The binder covered a patch of the bacterial transcriptional activator CzcR where helices and neighbouring loops presented aromatic and aliphatic side chains alongside several charged ones. It was a nanobody, a single antibody domain with three variable loops (CDR1, CDR2 and CDR3) on a supporting framework. Every structure and outcome below came from computational prediction, not from a laboratory measurement.

Target sequence: MRILVAEDNPVTATYLRTVLERKGWSVEIALDGARALELIERERFDAVLVDWILPRYDGIDVLRAVRQRHGEPPPYVAIVTVVDSIAAQQYCIACGANAFFVKPIQPDAVIASIEEYYRQFQQ

Starting nanobody: EVQLVESGGGLVQPGGSLRLSCTTSTSILSLYAVGWYRQAPGKQRELVASISSRGDTVYADSMKGRFTISRDNARNTVFLEMNNLTTEDTAVYYCNALLRTSSGNILAYWGQGTQVTVSS

Modelled complex:
Amino acid sequence: MRILVAEDNPVTATYLRTVLERKGWSVEIALDGARALELIERERFDAVLVDWILPRYDGIDVLRAVRQRHGEPPPYVAIVTVVDSIAAQQYCIACGANAFFVKPIQPDAVIASIEEYYRQFQQ
Amino acid sequence: EVQLVESGGGLVQPGGSLRLSCTTSTSILSLYAVGWYRQAPGKQRELVASISSRGDTVYADSMKGRFTISRDNARNTVFLEMNNLTTEDTAVYYCNALLRTSSGNILAYWGQGTQVTVSS
Repeated sequence: MRILVAEDNPVTATYLRTVLERKGWSVEIALDGARALELIERERFDAVLVDWILPRYDGIDVLRAVRQRHGEPPPYVAIVTVVDSIAAQQYCIACGANAFFVKPIQPDAVIASIEEYYRQFQQ
Repeated sequence: EVQLVESGGGLVQPGGSLRLSCTTSTSILSLYAVGWYRQAPGKQRELVASISSRGDTVYADSMKGRFTISRDNARNTVFLEMNNLTTEDTAVYYCNALLRTSSGNILAYWGQGTQVTVSS
């Protein structure tokens, strides 16, 4: 799996990278939305974990960019945020997110969510 | 604090149309998104449609093609045009605003709701 982690806190981003790399996945880090958009333009990621609030462009901007590309199966996108409200969750899902995670993120829950998403295509 | 006032609800026959309005106390350009949610008796509150400060629209899948969200920035008003209404559209319709704070949080503000009843 090729993973993009878009997170402006480098300690959090490195923690997520470490856990995901132990799973055997390749991880790229973007510390702001502009960098995330550049990386998405250059290559396909299987999953994108993006903080809703990022410098320059936000997580919804990144999500929209991923959804404008053609890809089969569609990439997994999760929005990560400190916000825990049903309005925020439903807004993100309507924008095309596969999942919504409230910080502090649990990397094992993220791994399970990505694996569950891709299991549906293994037939 | 953001105050939201809904209007335009009422009783309508199946197949009819209504236009809901939501006026905000703050410029809608300063809010992350303004939208409509609905809640039928005994059901969860669910998104209907929302429009971002940049004008990007989103709709719940079941509402596509029948409902249209729009805005008048000068009057701080967001509209929901509802067409081809059925009894399943009967609910209280709530205006919601998402506000991005300077600390990076997203806060939600709600109106008091307006009743829409679709009945023969």

Residues are numbered sequentially along each chain, not by an antibody convention. In the starting complex, binder Tyr32, Ala33, Ser50, Val58 and Leu98 surrounded target Tyr91. CDR3 lay against target Trp52, Ile53 and Val83, CDR2 faced target Asp61 and Arg64, and the framework met target Ala87 and Gln90. Each variant was compared with its parent, the best design up to that point.

## Variant 1: position 56

As for p.Asp56Ala in CDR2, the binder was predicted to bind about as well as before. Aspartate had packed against target Arg64 and formed a salt bridge with it, whereas alanine only grazed it. Binder Arg54 also ceased to sit near Arg64, so relief of that repulsion may have offset the lost attraction. The parent was retained.

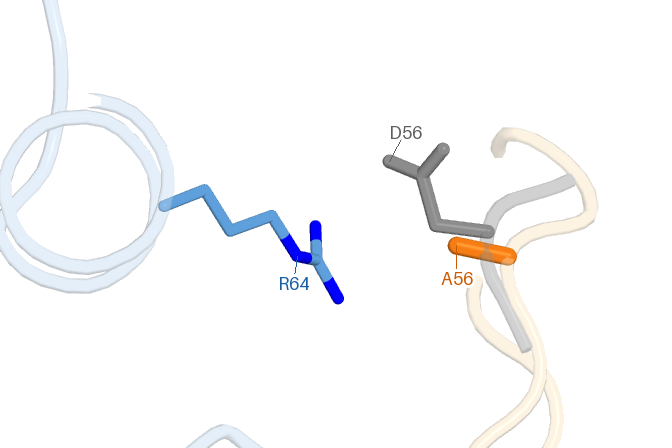
The p.Asp56Ala change beside target Arg64, with the old side chain in gray, the new one in orange and the target in blue. Throughout, dashed lines are the polar contacts of just the one model drawn; the text counts only contacts that most of the models share.

## Variant 2: position 104

The p.Gly104Glu variant, altered in CDR3, looked like a large improvement in predicted binding. Glycine had scarcely reached target Ile53, but glutamate packed against it, plausibly through the methylene groups that precede its carboxylate. The gain came despite the like charge of target Asp8 nearby. This variant became the parent.

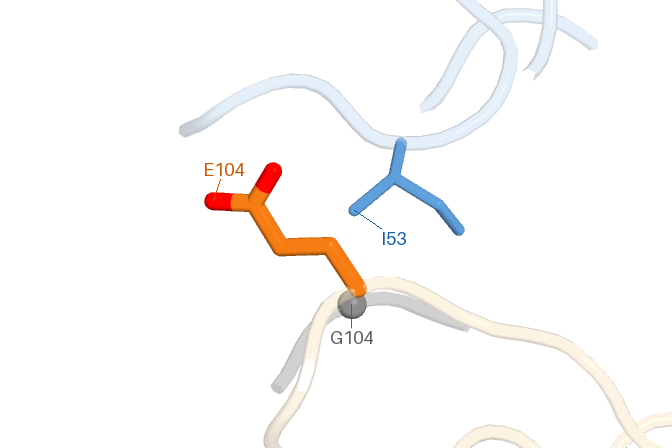
The p.Gly104Glu change beside target Ile53.

## Variant 3: positions 50 and 96

After p.Ser50Glu in CDR2 and p.Asn96Asp at the base of CDR3, the binder showed a large loss in predicted affinity. Serine had packed against target Tyr91 and asparagine had brushed target Ala87, but the variant could not be placed reliably on the target. Burying carboxylates against uncharged surface may have been costly, although neither change could be blamed individually. Both were discarded.

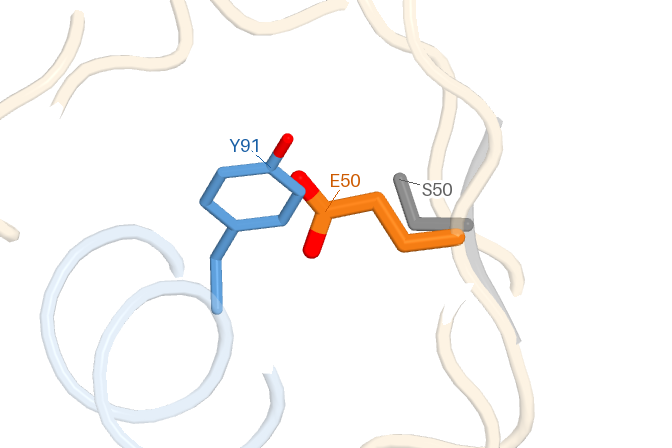
The p.Ser50Glu change near target Tyr91, with the variant laid onto the parent's pose.

## Variant 4: position 105

The model estimated that p.Asn105Thr in CDR3 left binding essentially unchanged. Threonine, like asparagine, made only glancing contact with target Val82 and Val83, which suggested that little depended on this side chain. The parent stayed.

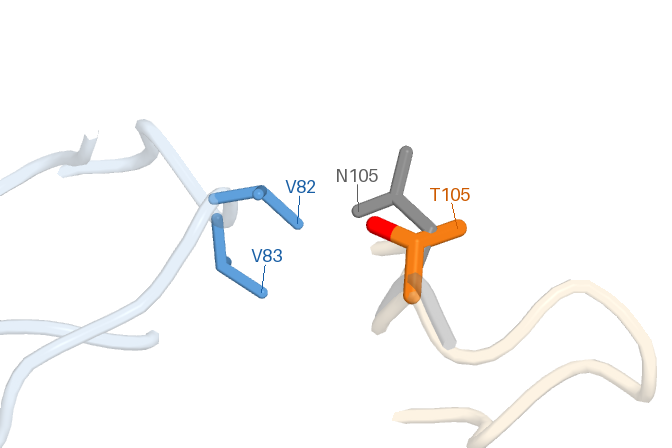
The p.Asn105Thr change beside target Val82 and Val83.

## Variant 5: position 104

With p.Glu104Leu, the binder was predicted to bind far worse. Leucine still packed against target Ile53 and removed the like-charge pairing with target Asp8, so the contacts did not explain the loss. Packing alone was apparently not enough here, and glutamate was kept.

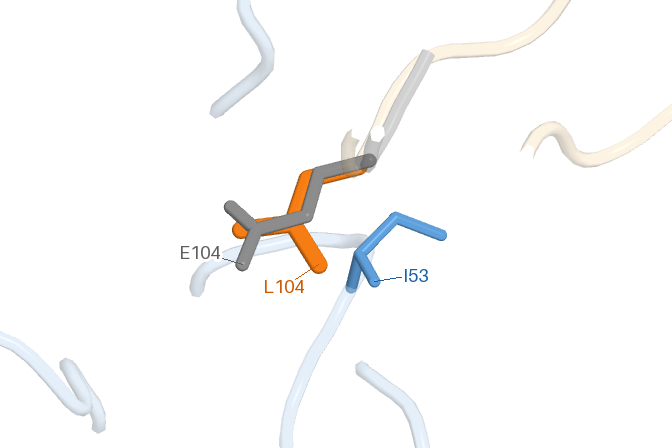
The p.Glu104Leu change beside target Ile53.

## Variant 6: position 32

The p.Tyr32His variant, altered in CDR1, was a predicted step backward. Tyrosine had hydrogen-bonded to target Trp52 and Asp58 and packed against both, as well as against target Tyr91. Histidine preserved the interactions with Trp52 and Tyr91 but lost Asp58, probably because it was too short to reach. Binder Glu104 also stopped packing against target Ile53. Tyrosine was retained.

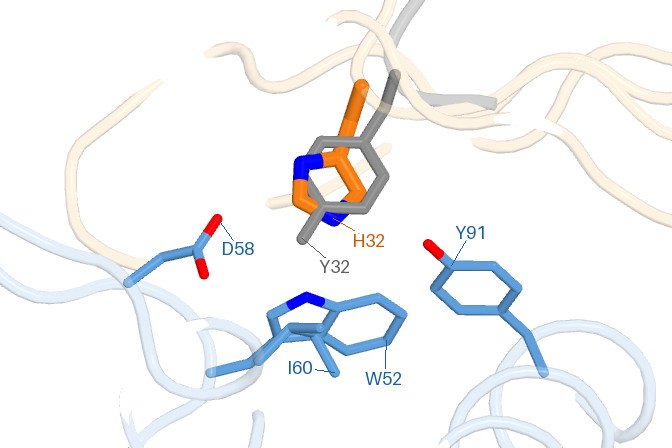
The p.Tyr32His change among target Trp52, Asp58, Ile60 and Tyr91.

## Variant 7: position 104

After p.Glu104Asn, computed affinity fell far below that of the parent. The shorter, neutral asparagine avoided repulsion from target Asp8 but only skimmed target Ile53. Taken with the leucine result, this suggested that length and charge might both matter. The change was dropped.

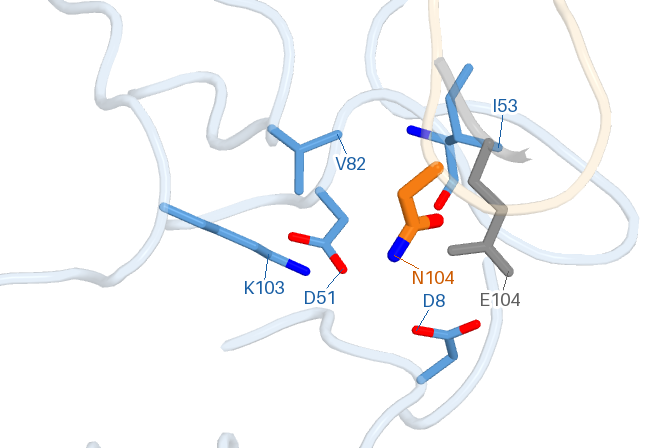
The p.Glu104Asn change with target Asp8, Asp51, Ile53, Val82 and Lys103.

## Variant 8: positions 105 and 108

The model estimated that p.Asn105Thr and p.Ala108Asp, both in CDR3, together strengthened binding. Thr105 again brushed target Val82 and Val83. Ala108 had made no consistent contact, whereas aspartate lightly touched target Ser85 and Ala87, and binder Glu104 no longer lay close to target Asp8.

Because p.Asn105Thr alone had made no clear difference to the same parent, Asp108 was the likelier source of the gain, perhaps through a small adjustment of the loop. Both changes were carried into the new parent.

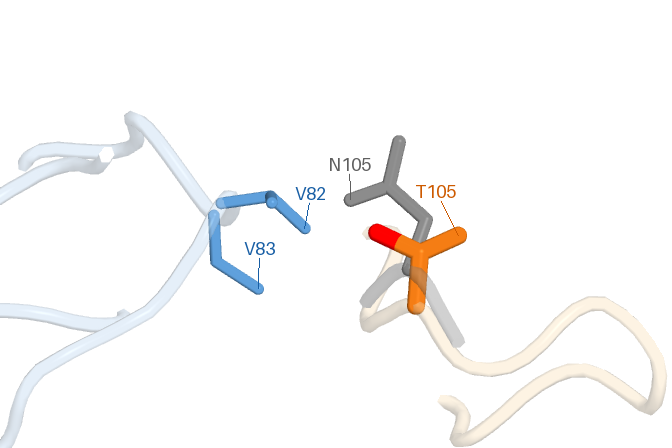
The p.Asn105Thr change in this variant, beside target Val82 and Val83.

## Variant 9: positions 58 and 96

As for p.Val58Tyr in CDR2 combined with p.Asn96Trp, the binder ended up with weaker predicted binding. Tyr58 kept valine's packing against target Ala94 and Cys95 but lost target Tyr91, while Trp96 packed against target Ala87 and Tyr91, going well beyond asparagine's light touch.

Contacts shifted elsewhere too. Binder Tyr32 exchanged target Tyr91 for Ile60, and binder Asp56 and Ile106 lost their packing against target Arg64 and Val83, respectively, although other packing appeared. The larger rings may together have disturbed the existing fit. Neither was kept.

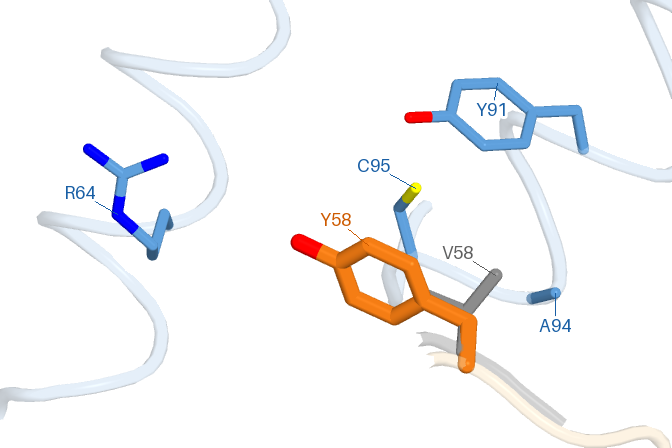
The p.Val58Tyr change among target Arg64, Tyr91, Ala94 and Cys95.

## Variant 10: positions 50 and 52

The variant bearing p.Ser50Tyr and p.Ser52Val in CDR2 looked like a setback in modelled binding. Both new side chains packed against target Tyr91, which binder Ser52 had only grazed, and binder Tyr37 and Asp108 gained packing nearby. However, binder Ala33 lost target Tyr91, binder Tyr32 stopped packing against target Asp58, and the backbone hydrogen bond from binder Arg45 to target Gln90 disappeared. The added bulk seemed to displace established contacts, and the serines were retained.

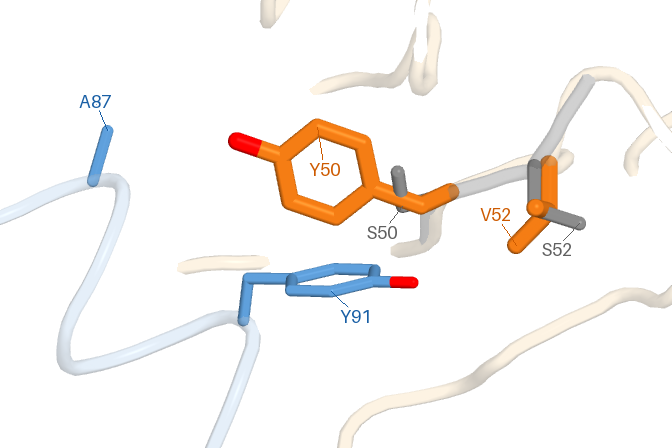
The p.Ser50Tyr and p.Ser52Val changes with target Ala87 and Tyr91.

## Variant 11: position 98

After p.Leu98Gln in CDR3, the binder showed a steep loss in predicted affinity. Leucine had packed against target Tyr91, and with glutamine no dependable binding arrangement emerged. A polar amide was probably a poor substitute for a hydrocarbon against this aromatic ring. Leucine stayed.

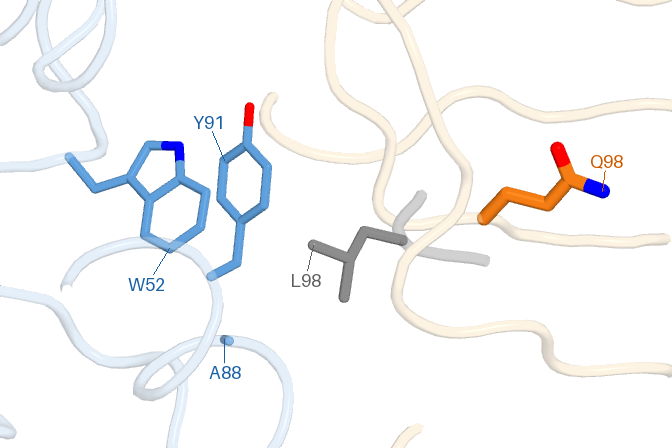
The p.Leu98Gln change with target Trp52, Ala88 and Tyr91.

## Variant 12: positions 52 and 104

The model estimated that p.Ser52Phe with p.Glu104Gly greatly diminished binding. Phenylalanine extended serine's slight contact into packing against target Ile60 and Tyr91, but glycine gave up the packing against target Ile53. Given variant 2, the return to glycine could have accounted for the loss, leaving the effect of phenylalanine unresolved. The parent was unchanged.

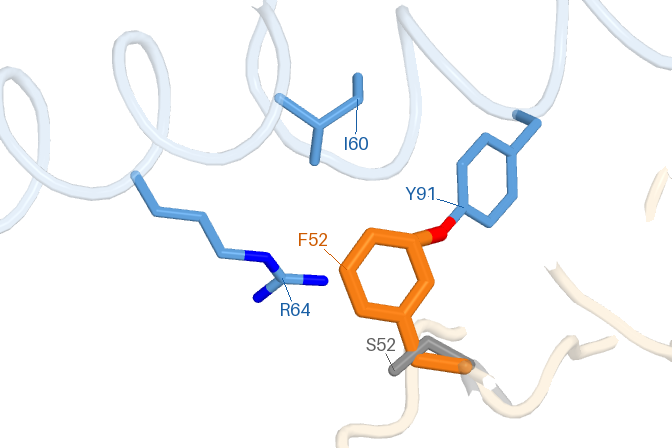
The p.Ser52Phe change among target Ile60, Arg64 and Tyr91.

## Variant 13: positions 33 and 98

With p.Ala33Gln in CDR1 and p.Leu98Val, the binder was expected to bind far worse. Both original residues had packed against target Tyr91, and the variant yielded no trustworthy complex. Glutamine may have crowded the ring, or valine may have fallen short of it, but the pair did not separate these possibilities. Both changes were discarded.

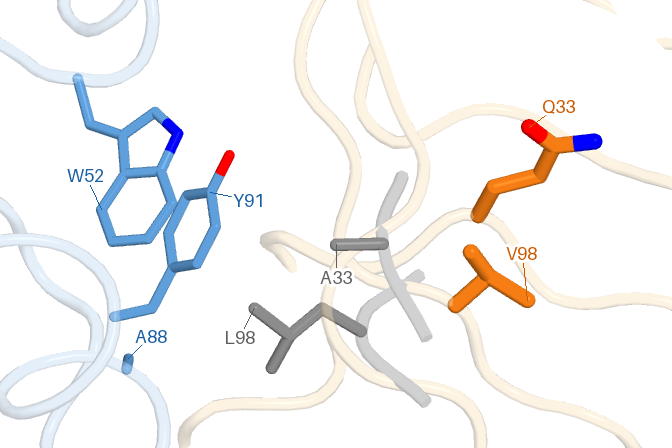
The p.Leu98Val and p.Ala33Gln changes with target Trp52, Ala88 and Tyr91.

## Variant 14: position 59

The p.Tyr59Glu variant, altered in CDR2, looked much like the parent in predicted binding. Tyrosine had only brushed target Ala94, and glutamate made no lasting contact, as might be expected at the rim of an interface. Binder Glu104 again lay near target Asp8, without evident cost. The change was not adopted.

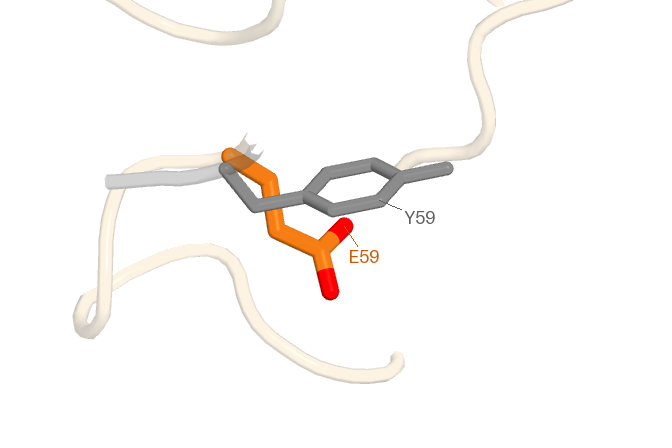
The p.Tyr59Glu change, with no target residue close enough to be drawn.

## Variant 15: position 52

After p.Ser52Asp, computed affinity remained on a par with the parent. Aspartate traded serine's faint contact with target Tyr91 for a salt bridge to target Arg64. Water competes for exposed charges, which may explain why adding a bridge here mattered as little as removing one had in variant 1. Serine was retained.

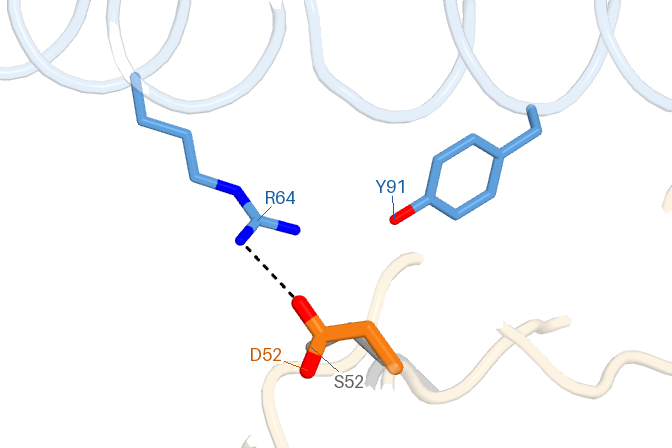
The p.Ser52Asp change with target Arg64 and Tyr91.

## Variant 16: position 96

The model estimated that p.Asn96Glu sharply reduced binding. Asparagine had lain lightly against target Ala87, whereas the glutamate variant had no credible placement on the target. This single change suggested that a carboxylate was poorly accommodated here, and that Asp96 might have contributed to the loss in variant 3. Asparagine was kept.

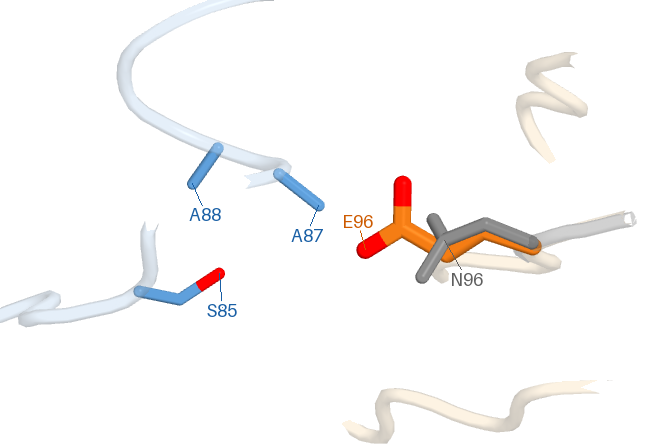
The p.Asn96Glu change near target Ser85, Ala87 and Ala88, with the variant laid onto the parent's pose.

## Variant 17: positions 104 and 108

As for p.Glu104Phe combined with p.Asp108Ser, the binder ended up worse in predicted binding. Neither new residue held a steady contact, so the packing against target Ile53 and the light touches on target Ser85 and Ala87 were gone. Both changes removed a charge from CDR3, and their effects could not be separated. The parent stayed.

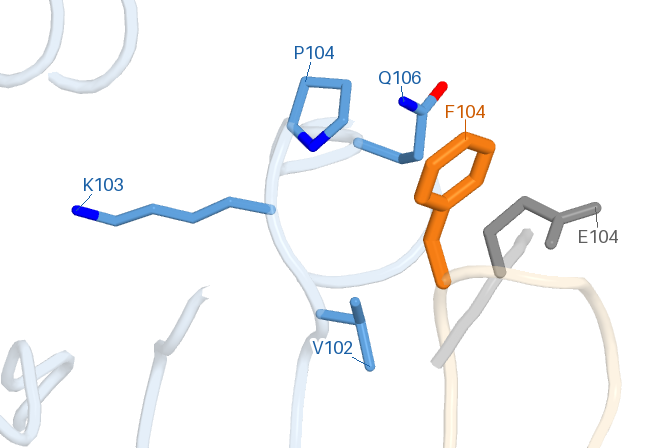
The p.Glu104Phe change with target Val102, Lys103, Pro104 and Gln106, showing the parent laid onto the new pose.

## Variant 18: position 104

The p.Glu104Arg variant looked about even with the parent in predicted binding. Arginine preserved the packing against target Ile53 and added a salt bridge to target Asp8. Since reversing the charge was tolerated while neutral residues were not, the position appeared to suit a long, flexible side chain with a charged tip of either sign. Glutamate was retained.

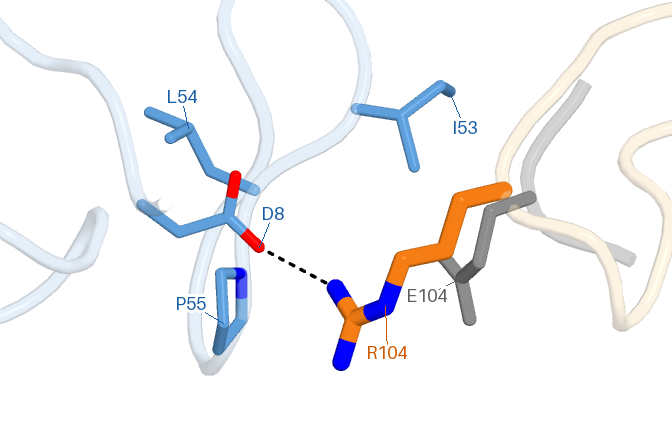
The p.Glu104Arg change with target Asp8, Ile53, Leu54 and Pro55.

## The resulting design

The best design was variant 8, carrying p.Gly104Glu, p.Asn105Thr and p.Ala108Asp. It was predicted to bind far better than the starting nanobody, and its interface was modelled with confidence.

Final nanobody: EVQLVESGGGLVQPGGSLRLSCTTSTSILSLYAVGWYRQAPGKQRELVASISSRGDTVYADSMKGRFTISRDNARNTVFLEMNNLTTEDTAVYYCNALLRTSSETILDYWGQGTQVTVSS

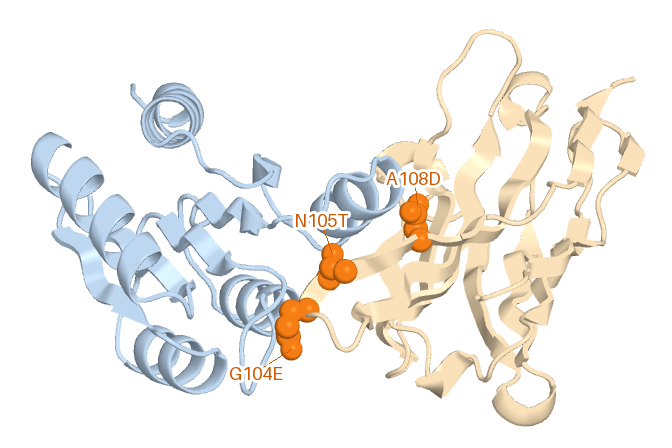
The whole final complex, with the target in pale blue, the binder in pale orange and the side chains that differ from the start as orange spheres.

## What the target asked of a binder

The predictions favored a close, uncharged fit around target Tyr91, supplied by hydrophobic Leu98, small Ala33 and Ser50, and Val58 on the binder. They preferred tyrosine to histidine at binder position 32, where it bridged target Trp52 and Asp58. Binder Tyr37, Arg45, Leu47 and Trp110 held target Ala87 and Gln90, and binder Arg100 and Ile106 lay against target Ile53, although none of these was varied.

In CDR3, the predictions favored glutamate or arginine at position 104, packed against target Ile53, and probably aspartate at 108. Binder positions 59 and 105 tolerated the substitutions tried, and salt bridges to target Arg64 offered no clear benefit. The changes to avoid were glycine, leucine or asparagine at binder position 104, glutamine at 98, an acidic residue at 96, and combinations that added bulk around target Tyr91.